# Shaping a minibinder against a C-phycocyanin linker protein

The target, a C-phycocyanin linker protein from Cyanophyceae, or possibly one domain of it: MVGLAEASRLGIRAFEESERVELRPNFTESDVQAVILTAYRQVMGNEHLMQRERLTSAESLLRQGEITVRDFVRALAVSELYRKKFFYGNSQVRFIELNYKHLLGRAPYDESEIAFHVDLYNEEGYEAEINSYLDSPEYLESFGENVVPYYRGFATQRGQWTVGFNRM

The starting design, a 65-residue minibinder with three helices: MARRRWANMTREERREFMIRPLRRVIERIEKGGGFENEEDRRAYLEFLRRMLEDYERALRRERRR

Computed backbone of the complex, before any changes:
């Protein structure tokens, strides 16, 4: 597969709709393997994980059709590996930026989005923060249940506007 | 303490789970604090209320299915 780690973090070129990585009904093992590897690359930034780093139980459930790709992505994002890579060593704002990129395929549009996720994390904690991306209407409109998240480049970039507010 | 796994939740249940925290954030901001001026607080509240409306609309559609 071209599009290795040399591509920017979310900077695999935007997929054509016909080239989206999706888990369809009656998928083969080859299909689910492509989904798993793509999800690791998108969410963890590296598809070449050590065996002990893999979420083998979640992978099994996906292979059996017991969970969706969105459920698999959730499992990745709430995992200790994701916390180690992106949460423990980063500012809260940087973590939010990474969550947008990994889970919604875009950067935050403005400070209100960042402020909301700061407030949400402070009120409800880590899992609520992760779930706010995956359970958002935007996620479902963009990826549904079974498309692996991807960089949404020009399709997600509207005219930027800045909401200026000051917090004490 | 909740022992429910996300894999066992329906889409409707997951949206409901998110609505509660969002309402709590709105309630806290309605009570004030953390803003230099009312215009900024009001703008943020309008953003939050629009977000809540989007979630509630999505939940109503799922329930009518």
């Amino acid at each position: 597969m071209v599009g290795l780690a040399e591509a920017s973090r979310l900077g695999i070129r935007a997929f054509e709709e016909s080239e989206r990585v999706e888990l369809r009904p009656n998928f083969t093992e080859s299909d689910v393997q492509a989904v798993i590897l793509t999800a690791y690359r998108q969410v963890m930034g590296n598809e070449h994980l050590m065996q002990r780093e893999r979420l083998t139980s979640a992978e099994s459930l996906l292979r059996q059709g017991e969970i969706t790709v969105r459920d698999f992505v959730r499992a990745l994002a709430v995992s200790e590996l994701y916390r180690k890579k992106f949460f423990y060593g980063n500012s809260q704002v940087r973590f939010i930026e990474l969550n947008y990129k990994h889970l919604l395929g875009r950067a935050p549009y403005d400070e209100s989005e960042i402020a909301f996720h700061v407030d949400l994390y402070n009120e409800e904690g880590y899992e609520a923060e992760i779930n706010s991306y995956l359970d958002s209407p935007e996620y479902l409109e963009s990826f549904g249940e079974n498309v692996v998240p991807y960089y949404r480049g020009f399709a997600t970039q509207r005219g930027q506007w800045t909401v200026g507010f000051n917090r004490m | 303490m909740a022992r429910r796994r996300w894999a066992n939740m329906t889409r409707e249940e997951r949206r409901e789970f998110m609505i509660r925290p969002l309402r709590r954030v709105i309630e806290r901001i309605e009570k004030g604090g953390g803003f230099e001026n009312e215009e900024d607080r009001r703008a943020y509240l309008e953003f939050l209320r629009r977000m809540l409306e989007d979630y509630e609309r999505a939940l109503r559609r799922e329930r009518r299915r």

The site is mostly helical. The target offers hydrophobic surface at F116, L120 and P137, among the acidic residues D119, E123, E124 and D135 and the polar N131 and S132. Binder helix 1 touches N131, helix 2 lies over F116 and L120, and helix 3 reaches from S112 to P137.

All structures and binding outcomes here are computed, and none has been measured. Each trial mutates the binder and is compared with the reference, the best design so far.

## Helix 3 and the loop before it

Trial 1, Y55Q, is predicted to be damaging. Binder Y55 hydrogen-bonds to the backbone of target S132 and rests against D135, S136 and P137. The variant has no reliable pose, but glutamine probably cannot replace the ring's broad surface.

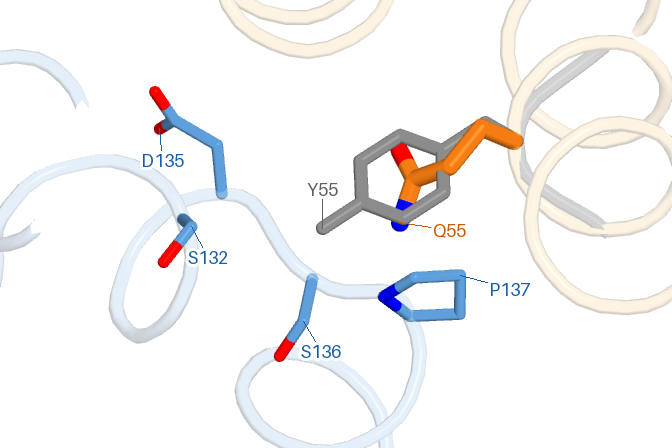
Y55Q overlaid on the reference pose near target S132, D135, S136 and P137, with the old side chain gray, the new one orange and target residues blue. Throughout, dashed lines are the polar contacts of just the one model drawn; the text goes by what most predictions agree on, which may be fewer bonds.

Trial 2 makes D40H, which is predicted to be tolerated. Neither side chain keeps a contact with the target, which may be why losing the charge matters little. With no gain, D40 stays.

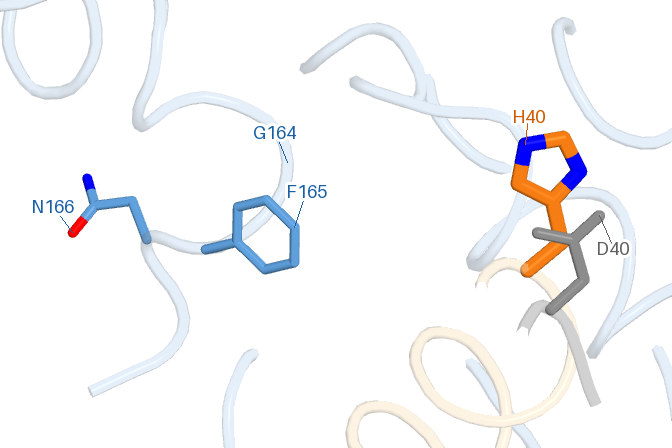
D40H with target G164, F165 and N166.

F35A, in trial 3, is also predicted to be tolerated. This binder loop residue only grazes target R167 and M168, and alanine makes no lasting contact, so the ring seems dispensable. The reference is unchanged.

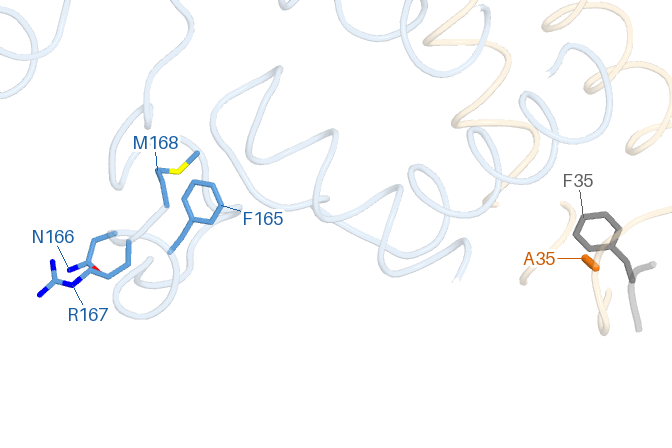
F35A with target F165, N166, R167 and M168.

In trial 4, L48F is predicted to be damaging. Binder L48 sits against target F116, whereas the variant cannot be placed with confidence. An aromatic ring may fit this space less well than leucine does.

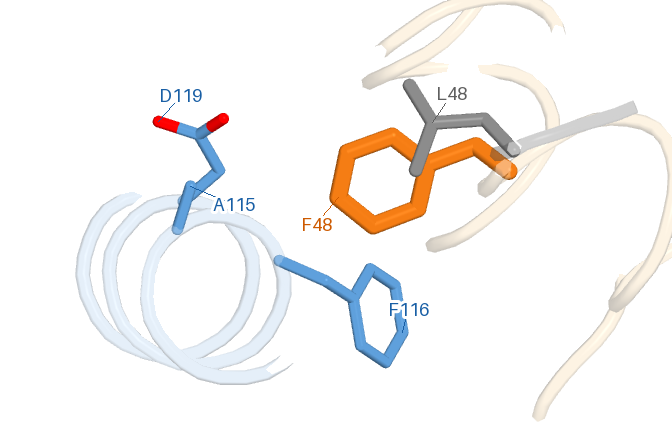
L48F overlaid on the reference pose beside target A115, F116 and D119.

## Helix 1 against target N131 and D135

Trial 5 introduces W6Y, which is predicted to be advantageous and enters the reference. Tryptophan touches target N131. Tyrosine keeps that contact, reaches R74 and hydrogen-bonds to D135, whose carboxylate is a natural partner for a hydroxyl. These gains apparently outweigh binder M18 losing contact with target L120.

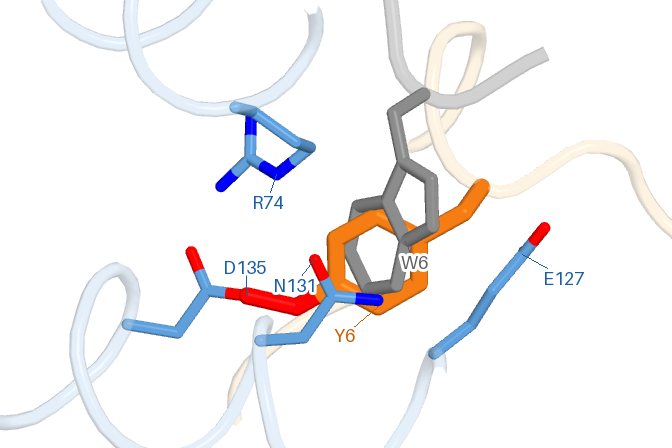
W6Y with target R74, E127, N131 and D135.

Y6F follows in trial 6 and is predicted to be damaging. Phenylalanine keeps the ring and lacks only the hydroxyl. No dependable pose emerges, but the comparison suggests that the hydrogen bond to target D135 matters.

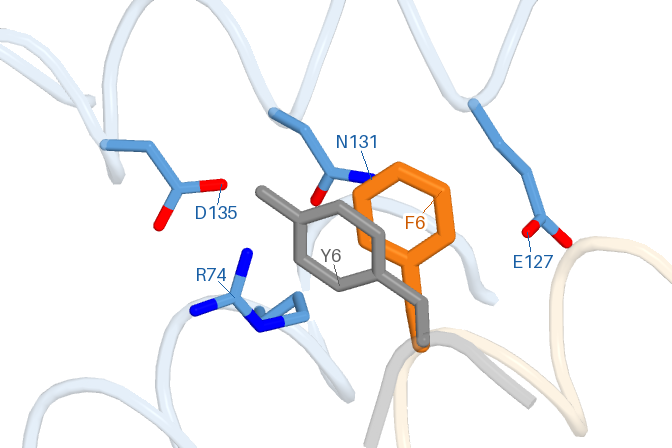
Y6F with target R74, E127, N131 and D135.

## The patch around target F116 and L120

Trial 7, M51W, is predicted to be severely damaging. The flexible binder methionine lies against target F116. The variant's placement is uncertain, and a rigid indole may simply be too bulky here.

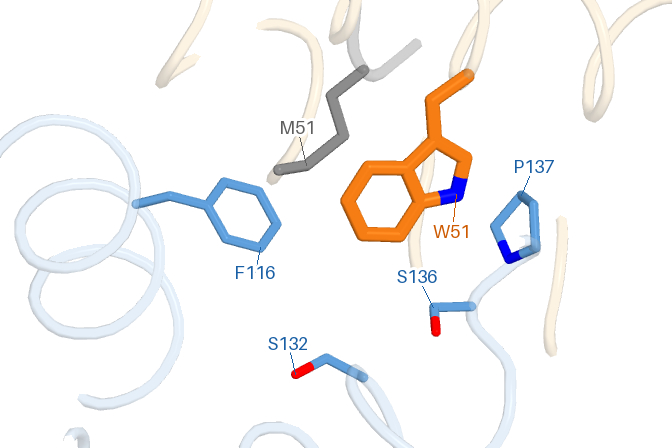
M51W with target F116, S132, S136 and P137.

In trial 8, M18W is predicted to be damaging. Binder M18, on helix 2, now touches target N131, S132 and D135. Tryptophan yields no trustworthy pose, perhaps because its double ring exceeds the available room.

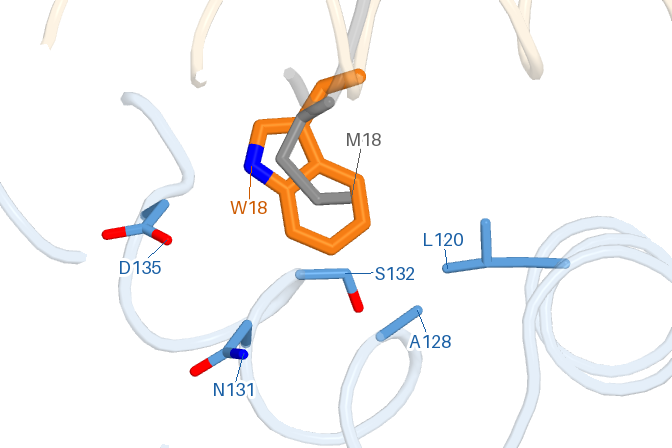
M18W with target L120, N131, S132 and D135.

Trial 9 tests L48W, predicted to be strongly damaging. Leucine's contact with target F116 gives way to an uncertain arrangement. Tryptophan fares worse than phenylalanine at this position, consistent with crowding, although the two trials have different references.

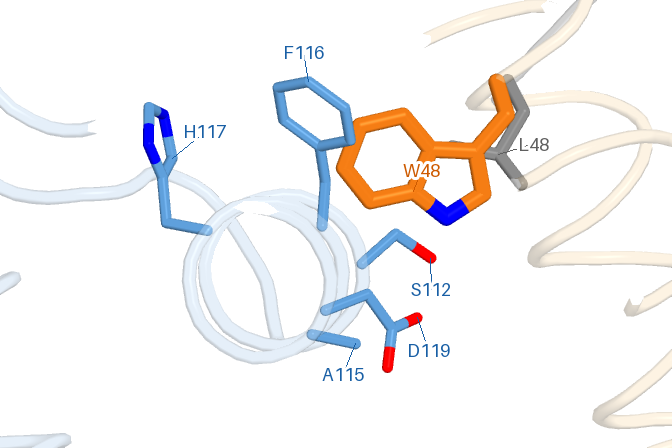
L48W overlaid on the reference pose near target S112, A115, F116 and D119.

L48I, in trial 10, is likewise predicted to be strongly damaging, and again no pose is reliable. Isoleucine is the same size as leucine but branches closer to the backbone. Together, the three substitutions suggest that shape matters as well as volume, either against target F116 or within the binder's own fold.

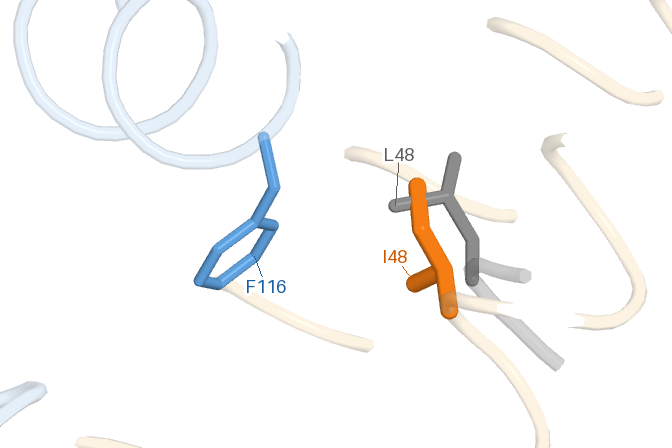
L48I beside target F116.

Trial 11 makes V25F, which is predicted to be advantageous. On helix 2, valine touches only target D119, while phenylalanine spans F116, D119, L120 and E123. The ring plausibly covers hydrophobic surface that valine cannot reach. Binder P21 also gains contact with target L120, and binder F47 with F116, while binder R14 loses its salt bridge to D71 and binder M18 its contact with N131. F25 is carried forward alongside Y6.

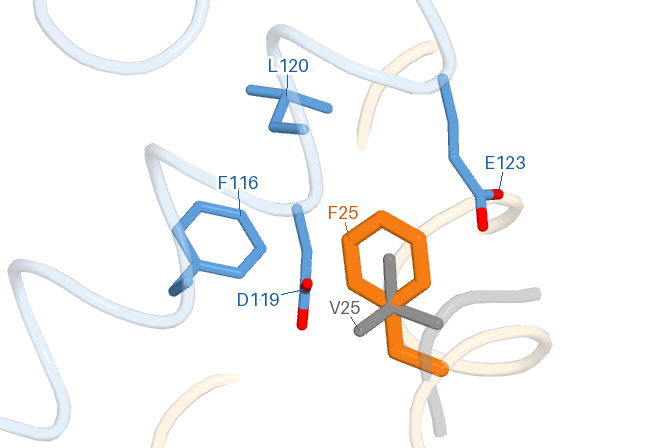
V25F with target F116, D119, L120 and E123.

## Along helices 2 and 3

In trial 12, D54G is predicted to be highly damaging. Both residues merely brush target P137, so the contacts do not explain the result. Glycine's flexibility may destabilize helix 3.

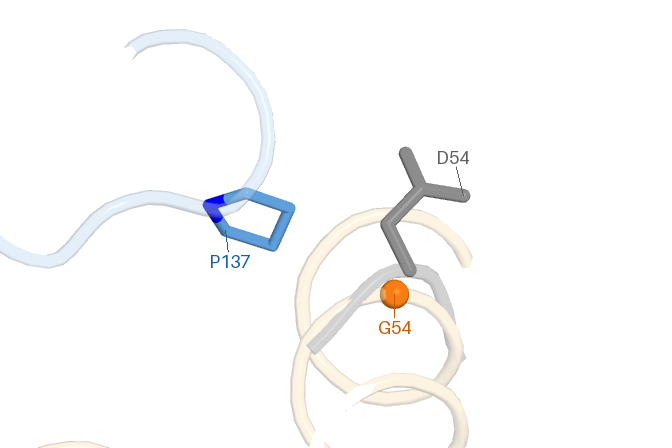
D54G beside target P137.

Trial 13, R20K, is predicted to be severely damaging. Binder R20 has no persistent target contact, and the lysine variant keeps the charge yet cannot be placed reliably. The interface offers no explanation.

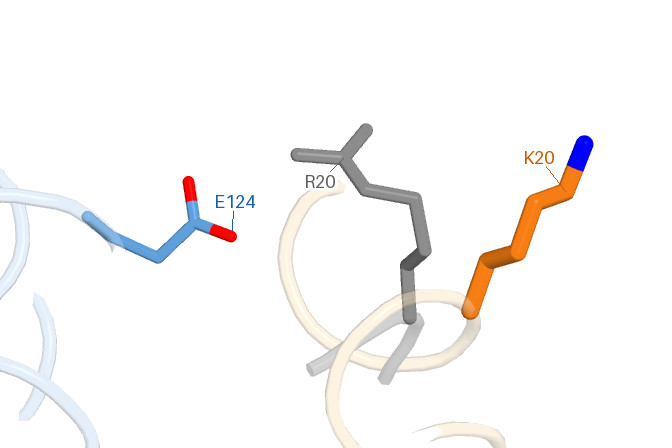
R20K overlaid on the reference pose near target E124.

E62N, in trial 14, is predicted to be strongly damaging too. A marginal contact with target L140 disappears, the binder shifts, and its Y6 no longer packs against target D135. The cost may come from this wider rearrangement, since the local contact is so light.

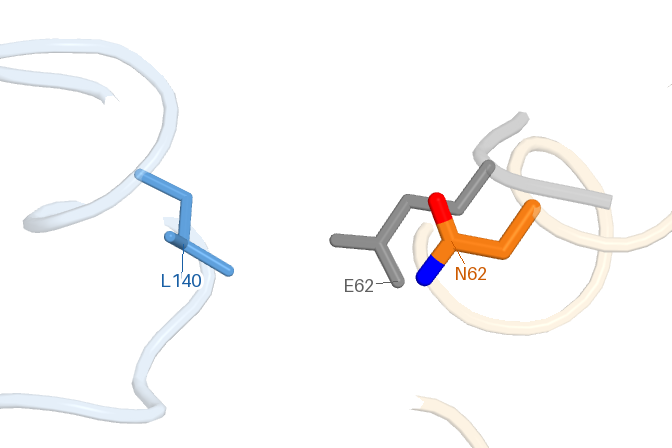
E62N beside target L140.

Trial 15 brings P21I, which is predicted to be advantageous and joins the reference. Proline touches target L120, and isoleucine reaches both L120 and E124. The mutation also restores a backbone NH within helix 2, so a more regular helix may contribute along with the added packing. Elsewhere, binder R11 approaches the like-charged target R70, and binder Y6 loses its packing against D135, so that loss alone is unlikely to explain trial 14.

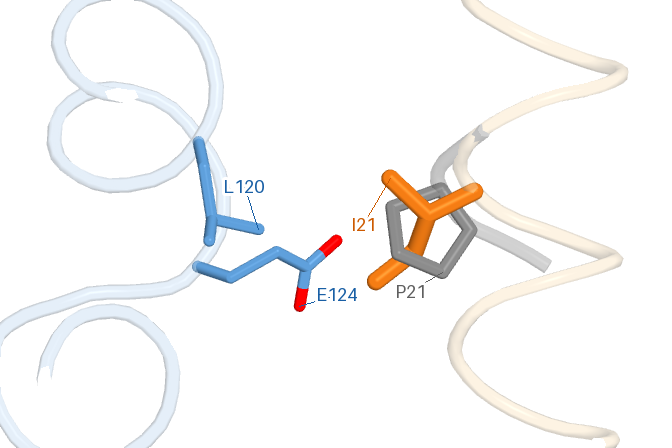
P21I with target L120 and E124.

In trial 16, M18F is predicted to be advantageous, and it is kept. Methionine by now touches only target S132, whereas phenylalanine covers L120, N131 and S132. A single ring may fill a space that tryptophan overfills, though M18W was tested on an earlier reference. Binder R11 and R15 gain contacts with target L140 and P137 respectively, while binder R14 and Y55 lose theirs with D135 and S136.

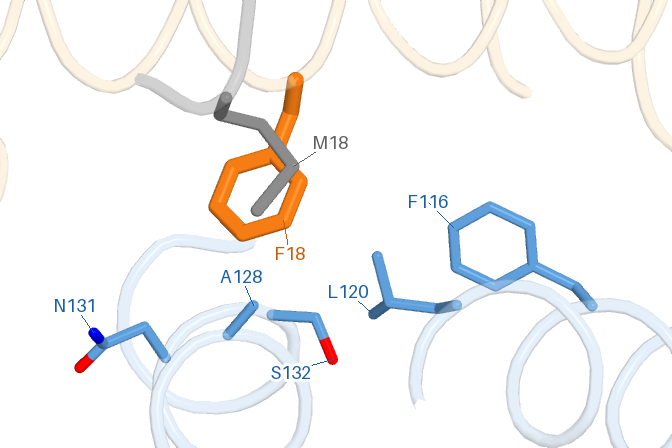
M18F with target F116, L120, N131 and S132.

Trial 17, F17Y, is predicted to be tolerated. Phenylalanine hardly reaches target E124, while tyrosine hydrogen-bonds to it, and binder Y6 regains packing against target D135. A bond at the rim may earn little because water competes for both partners. The reference keeps F17.

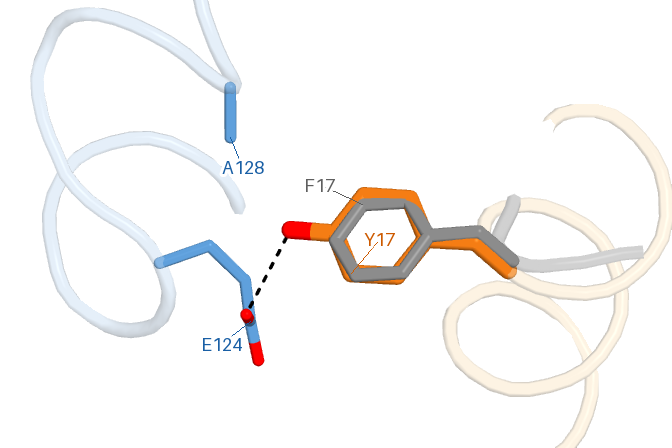
F17Y with target E124 and A128.

With F47L, trial 18 gives another mutation predicted to be tolerated. Leucine retains the contacts with target S112 and E113 but gives up F116. Binder L48 now meets F116, possibly compensating. Binder Y6 also regains packing against D135, and binder Y44 loses its hydrogen bond to the F116 backbone. The mutation is not adopted.

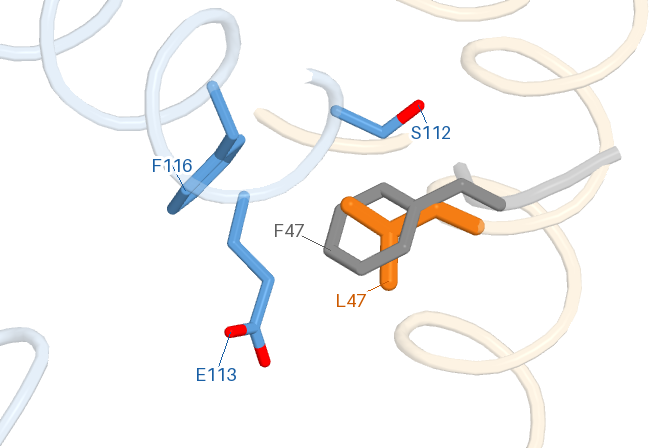
F47L with target S112, E113 and F116.

## The whole interface

The best design carries W6Y+M18F+P21I+V25F, a combination predicted to be strongly advantageous over the start.

Its sequence: MARRRYANMTREERREFFIRILRRFIERIEKGGGFENEEDRRAYLEFLRRMLEDYERALRRERRR

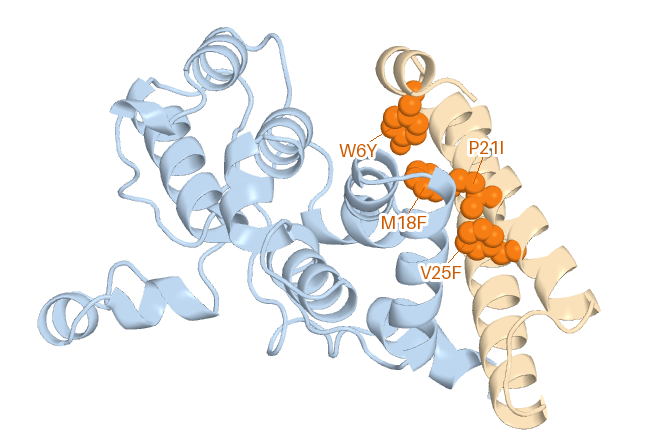
The final complex, with the target pale blue, the binder pale orange and the side chains of W6Y+M18F+P21I+V25F as orange spheres.

The predictions favor a hydrophobic face on helix 2 that covers target F116 and L120, with phenylalanine at binder positions 18 and 25 and isoleucine at 21, beside the unchanged L22. At position 6 they favor tyrosine, whose hydroxyl reaches target D135. On helix 3 they favor keeping leucine at 48, a flexible methionine at 51 against F116, and tyrosine at 55 against P137. Position 47 accepts phenylalanine or leucine.

Around this center, the modelled binder meets the target's acids with arginines: R24 pairs with E123 and E124, R28 with D119 and E123, R61 with E141, and R11 with E145. Binder Y44 both lies against F116 and hydrogen-bonds to D119. No trial tests these positions.

The predictions disfavor tryptophan at binder positions 18, 48 and 51, phenylalanine or isoleucine at 48, glutamine at 55, and removal of the Y6 hydroxyl. They also weigh heavily against R20K, D54G and E62N, so a residue with little target contact is not necessarily free to change.